# Tuning a minibinder against a prevent-host-death antitoxin

The target is a type II toxin-antitoxin system prevent-host-death family antitoxin from Betaproteobacteria.

Target sequence: MRKAQQTRSLVAAWFDFLPPSEMPVAQTIHKTIRATVTELTETIRQGNLLLSMNGEPLLAIAPVRDQVNLLIFNGAEVEARLGPLEGVGRRQRQVAFPSASPVDIARVELVARTSAEVARKQHTHIDHH

Starting minibinder: MSEEERRTIEAMREALKLREELYEIASNYGNYDLYGSVDMSNPEFREKFKRFLELDEEIKKSQ

All structures and outcomes here come from computational predictions, evaluated where the two proteins meet, and none is measured.

## The contacts around target I44 and R45

The first variant, E24V+D56T, underperforms the starting design in silico. Binder E24, on helix 1, forms a salt bridge with target R65. Binder D56, on helix 2, pairs with target R45 and hydrogen bonds to the backbone of target Q46. Valine only grazes R65, and threonine merely rests against Q46. The lost charge pairing is a plausible cause, though the two mutations cannot be separated. The starting design remains the current lead.

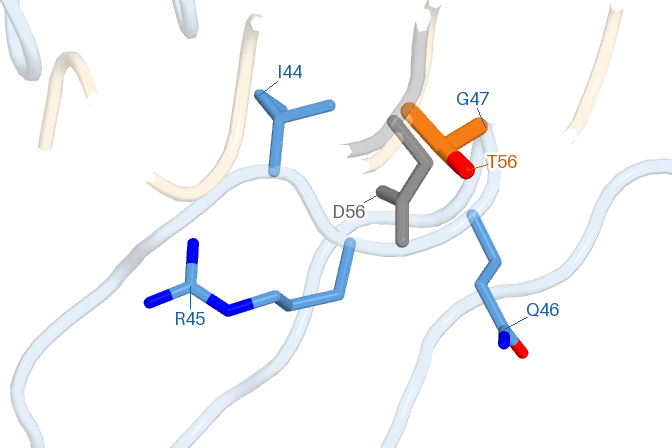
D56T beside target R45 and Q46, with the old side chain in gray, the new one in orange and target residues in blue. Throughout, dashed lines are the polar contacts of just the one model drawn; only those that persist from model to model count as bonds in the text.

Y32W+Q63I underperforms by a wide margin. Binder loop position 32 makes no lasting target contact with either ring. At the binder's C-terminus, Q63 lies against target L10, T43 and I44 and hydrogen bonds to the I44 backbone, while isoleucine keeps only L10. Binder I59 also loses target I44, suggesting that this end of the binder loosens from the target's strand.

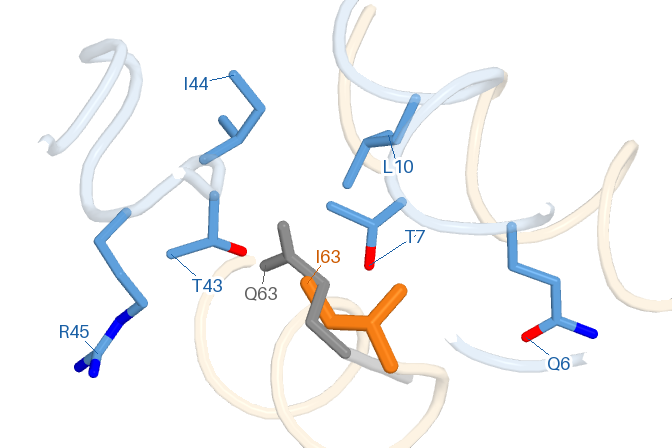
Q63I among target L10, T43 and I44.

## The binder's ends and connecting loop

E4S+Y35S performs about the same as the current lead. Serine gives up the salt bridge from binder E4, early in helix 1, to target R2. In the loop, it removes the hydrogen bond and packing between binder Y35 and target Q46. These contacts appear dispensable, but the variant brings no gain and is set aside.

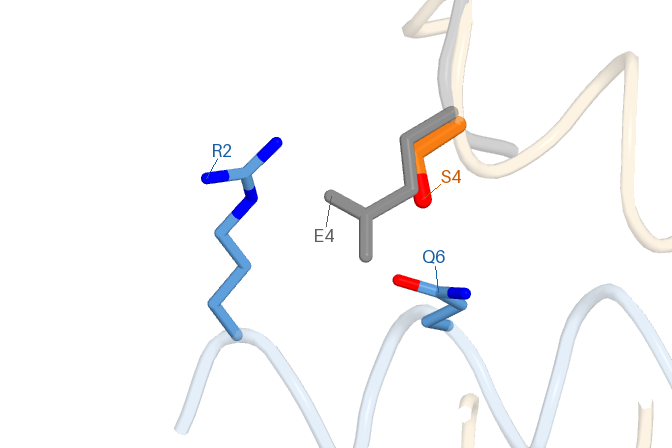
E4S near target R2 and Q6.

E4S+Q63R heavily underperforms in silico. The binder cannot be placed reliably, so its new contacts are unknown. Since E4S is tolerated in the previous pairing, suspicion falls on Q63R, which puts a long, positive side chain near target K3 and R45, where neutral glutamine fits.

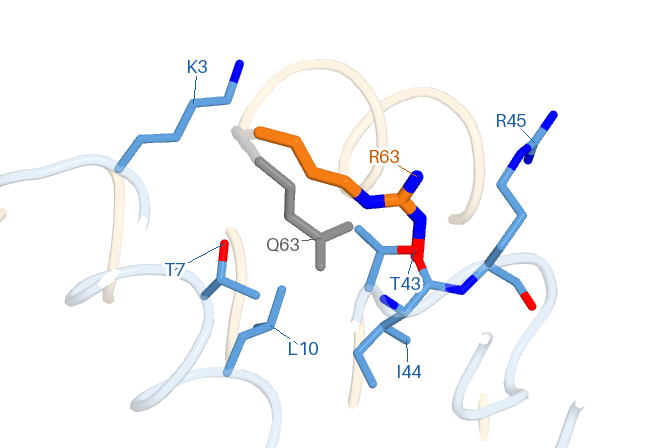
Q63R with target K3, L10, I44 and R45.

## The helices against the target's nonpolar patch and Q46

With F52M+D56L, both on helix 2, performance is essentially unchanged. Methionine lets go of target Q46, while leucine stays against it but loses aspartate's backbone hydrogen bond and the salt bridge to target R45. Along helix 1, some packing disappears and binder E20 gains contact with target P19. The R45 salt bridge therefore looks optional, at least in this combination.

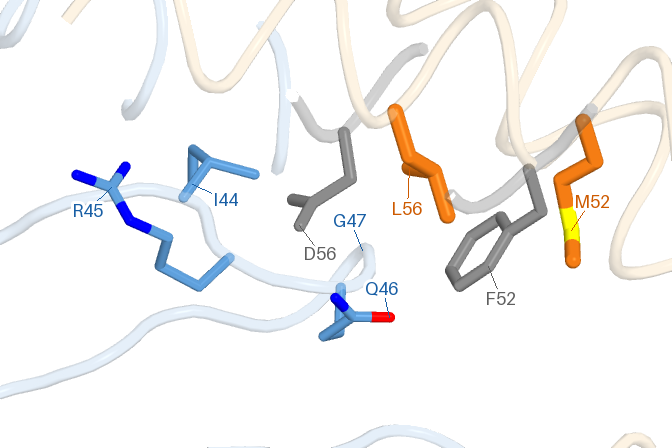
D56L and F52M beside target R45 and Q46.

R13V+I59V also comes out level with the current lead. Each valine keeps its predecessor's partner: target F17 for position 13 on helix 1, and target I44 for position 59 on helix 2. Binder I9 and M12 lose F17 while binder K17 picks it up, so packing around this ring seems able to rearrange at little cost.

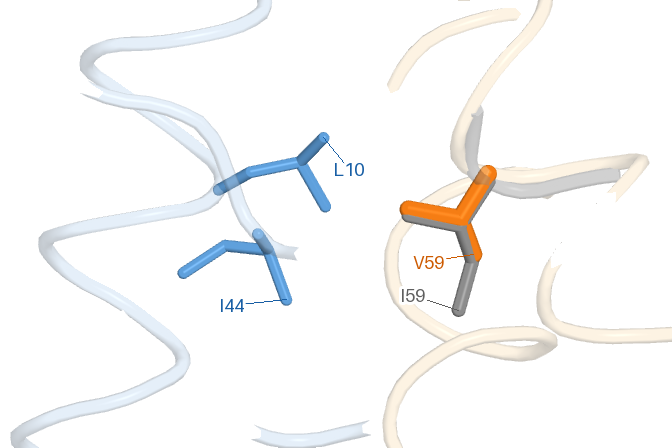
I59V next to target L10 and I44.

E5R+L16K, both on helix 1, underperforms in silico. Arginine preserves glutamate's contacts with target Q6 and S9. Binder L16 nestles against target W14, F17 and G47, but lysine retains only F17, and binder M12 loses target I44. The likelier problem is lysine, whose charge is costly to bury against aromatic rings.

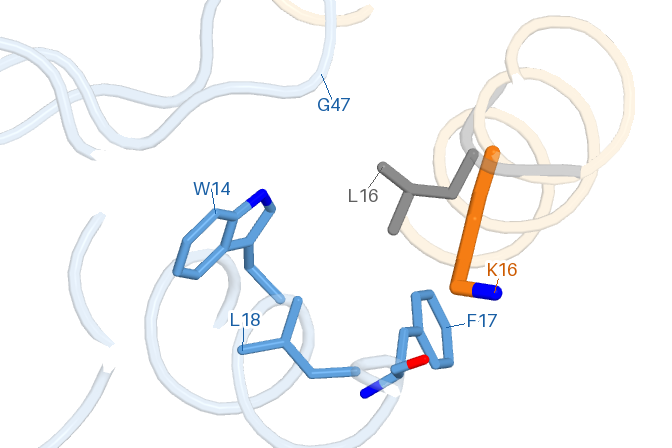
L16K facing target W14, F17 and G47.

M12A+R19L underperforms severely, leaving no trustworthy binding arrangement. In the current lead, binder M12 reaches from helix 1 into a nonpolar patch of target L10, A13, W14, F17 and I44, a space alanine is too small to fill. Two turns along, binder R19 hydrogen bonds to target N48 and the G47 backbone, which a leucine side chain cannot do. Either loss could be responsible.

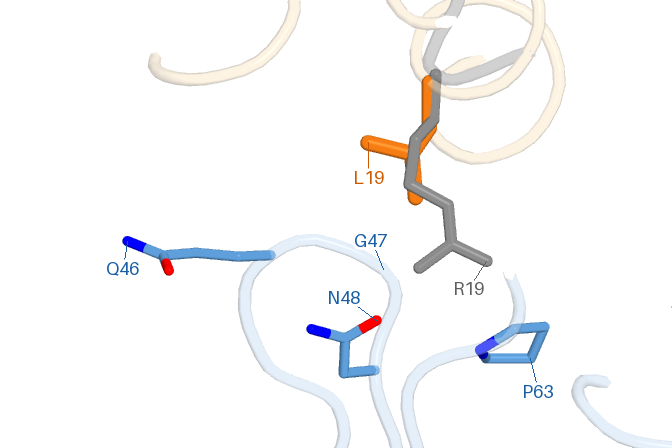
R19L near target G47 and N48, with the variant laid onto the earlier design's pose.

## The polar rim of the interface

E24Q+Q63V underperforms the current lead. Neutral glutamine at binder position 24 loses the salt bridge to target R65. Valine at 63 contacts the target's helix at K3, Q6 and L10 but leaves strand residues T43 and I44, and binder I59 loses I44 too. As with isoleucine, a branched nonpolar side chain seems poorly suited to holding that strand.

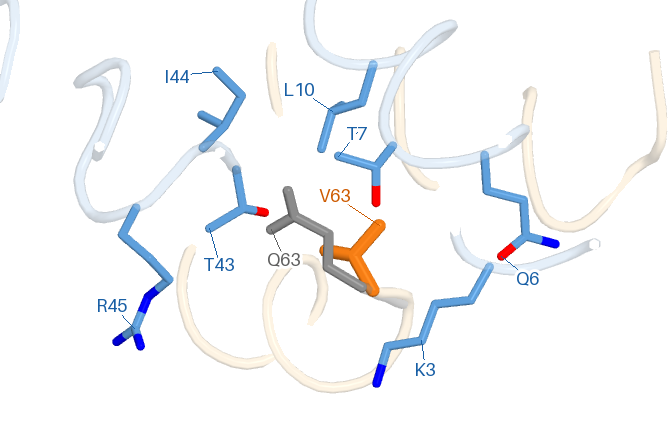
Q63V with target K3, Q6, L10, T43 and I44.

Y35Q+S62N makes no appreciable difference. Glutamine in the binder's loop only brushes target Q46, again suggesting that tyrosine's contacts there are expendable. At the end of helix 2, asparagine skims target K3 and Q6 much as serine does.

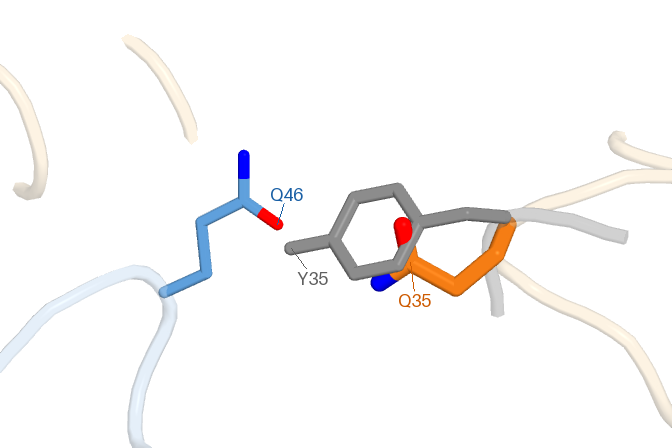
Y35Q beside target Q46.

R19Y+E24K underperforms sharply in silico, and the prediction yields no dependable placement. Tyrosine is unlikely to reproduce arginine's hydrogen bonds to target G47 and N48, while lysine would turn attraction to target R65 into repulsion. Both could unsettle the far end of helix 1.

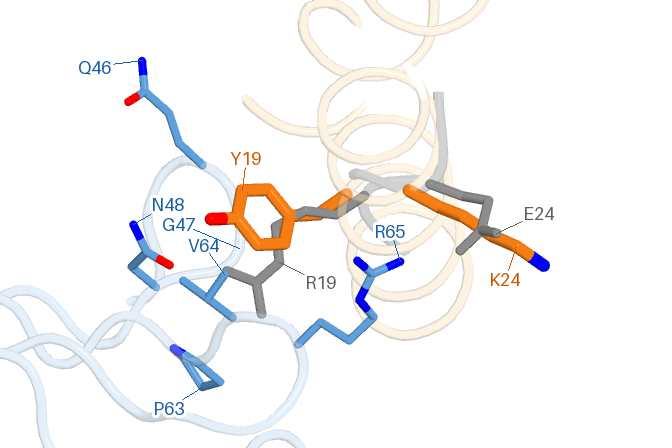
R19Y and E24K near target G47, N48 and R65, with the variant laid onto the earlier design's pose.

## Around target Q6 and Q46

Y35H+S62A outperforms the current lead in silico and takes its place. Histidine keeps the loop's hydrogen bond to target Q46 without tyrosine's packing. Alanine, like serine, sits at the fringe of target K3 and Q6. The contacts do not explain the gain. Alanine's preference for helices might steady the end of helix 2, but neither mutation is tested alone.

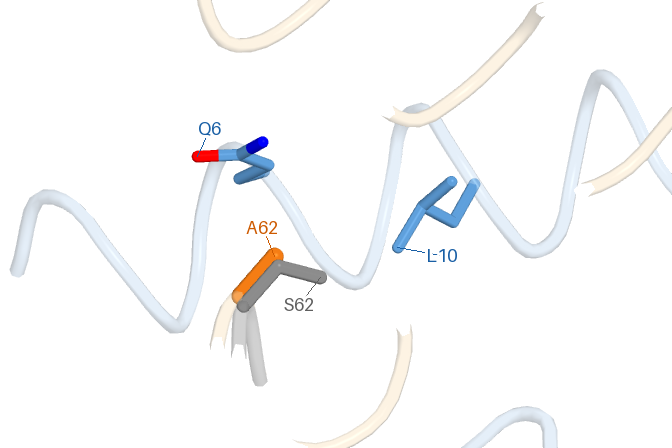
S62A near target Q6 and L10.

Added to that design, T8A+L53Q outperforms it, and both mutations are carried forward. Alanine on helix 1 gives up threonine's hydrogen bond to target Q6 but still lies against target L10. On helix 2, glutamine replaces a leucine that has no regular partner and hydrogen bonds to target Q46.

Other links appear as well: binder S2 hydrogen bonds to target Q6, binder E4 pairs with target K3, and binder R19 reaches the backbone of target P63. The benefit may come from the new glutamine bond, a subtle reseating of helix 1, or both.

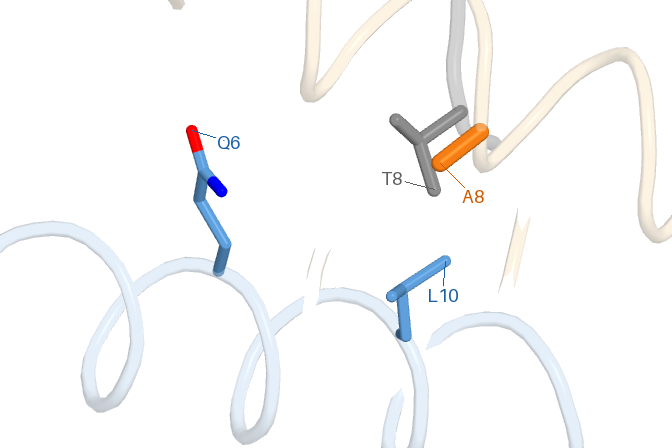
T8A beside target Q6 and L10.

## The loop and the flank from target R45 to R65

Y32E+L34I performs on a par with the new current lead. Neither binder loop position holds a persistent target contact before or after, which probably explains why even trading an aromatic ring for a negative charge matters so little.

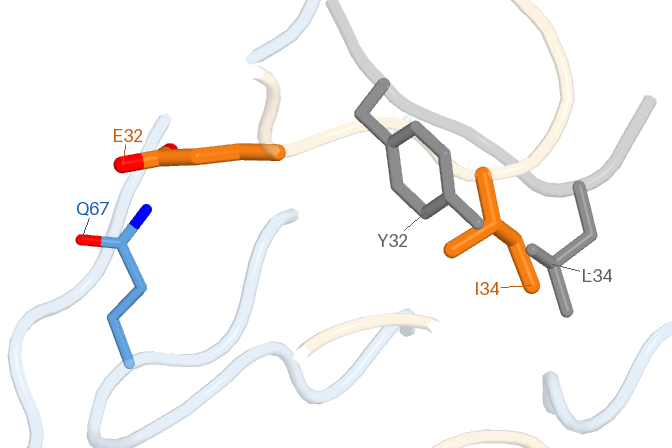
Y32E and L34I with target Q67, with the old binder laid onto the new pose.

R19M+D56E leaves performance about where it is. Methionine loses arginine's hydrogen bonds but lies along target G47 and P63. Glutamate keeps the hydrogen bond to the target's Q46 backbone and touches R45 without a salt bridge. Arginine is thus not essential at binder position 19, where a long, flexible side chain may compensate through packing.

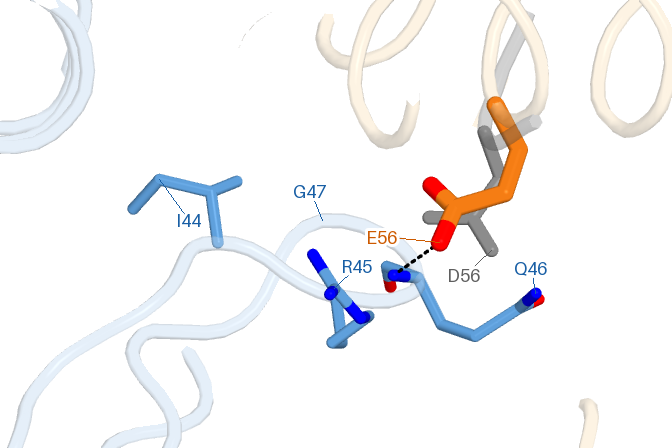
D56E next to target R45 and Q46.

Y23M+N31K likewise matches the current lead. Methionine on helix 1 takes over tyrosine's contact with target V64, suggesting that nonpolar surface is enough there. Binder loop position 31 stays unengaged, and the salt bridge between binder E4 and target K3 disappears with no evident net cost.

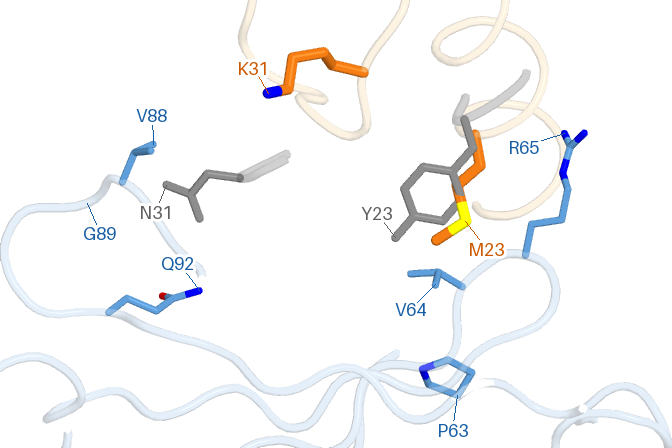
Y23M and N31K with target P63, V64 and R65.

D56K+A62N greatly underperforms in silico, with no reliable structure for the complex. Asparagine at binder position 62 is tolerated in an earlier background, so lysine is the stronger suspect. It would place a positive charge by target R45, which already has binder K60 close by. Reversing the charge at 56 appears more harmful than removing it.

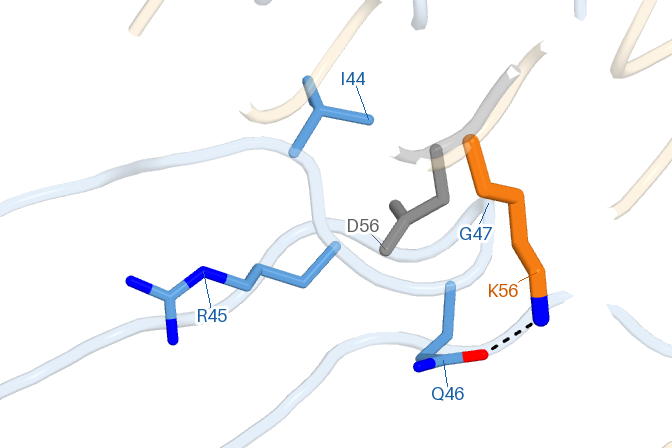
D56K beside target R45 and Q46.

R19T+Q63Y underperforms by a large margin. The short threonine loses arginine's hold on target G47, N48 and P63. Tyrosine keeps much of glutamine's position, including the hydrogen bond to the target's I44 backbone, but no longer packs against that residue. Binder A8 also loses target L10, and binder Q53 loses target Q46. The disruption spreads across the interface and cannot be assigned to either mutation alone.

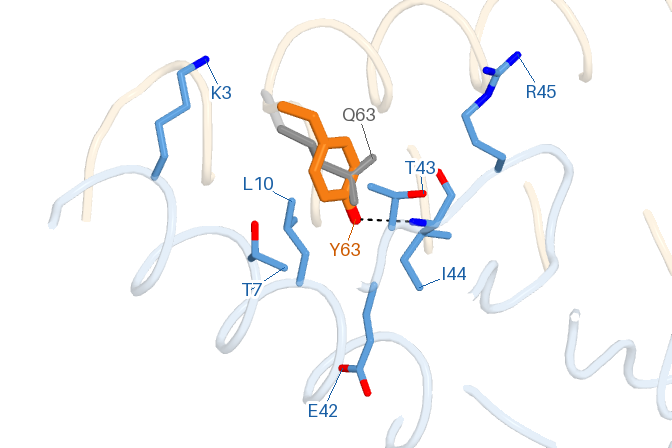
Q63Y among target T7, L10, T43 and I44.

## The interface as a whole

The best design carries T8A+Y35H+L53Q+S62A. It outperforms the starting design in silico, and its interface is predicted with confidence.

Final sequence: MSEEERRAIEAMREALKLREELYEIASNYGNYDLHGSVDMSNPEFREKFKRFQELDEEIKKAQ

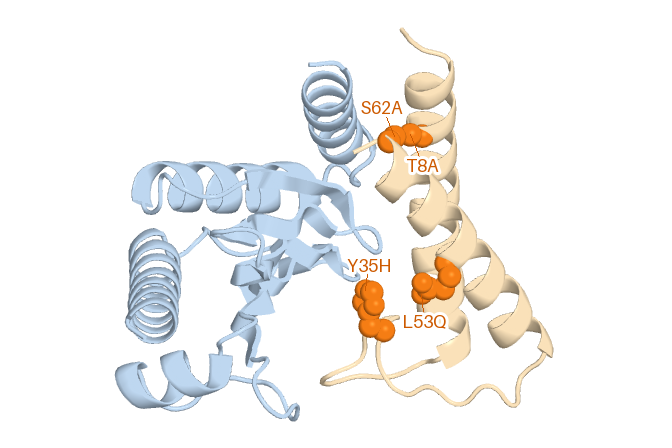
The whole final complex, with the target in pale blue, the binder in pale orange and side chains that differ from the start as orange spheres.

The predictions favor a nonpolar center, with binder M12 and L16 covering the target patch around L10, W14 and F17, and isoleucine or valine at binder position 59 meeting target I44. At the C-terminus they favor glutamine, which spans the target's helix and strand and bonds to the I44 backbone. Every variant replacing binder Q63 underperforms, although each also carries a second mutation.

Around that center, binder position 19 seems to need length and flexibility, as in arginine or methionine, to reach target G47 and P63. Glutamate is favored at binder position 24, opposite target R65. Position 56, opposite target R45, accepts aspartate, glutamate or leucine in the combinations tried. The favored additions come as pairs: binder H35 with A62, and A8 with Q53. Each combines a small residue near the target's N-terminal helix with a polar one able to reach target Q46, though the H35 bond does not persist in the final model.

Binder loop positions 31, 32 and 34 appear to contribute little. The predictions argue against variants that shrink M12 or R19, replace Q63, or put a positive charge at binder position 16, 24 or 56, where it would meet the target's aromatic rings or arginines.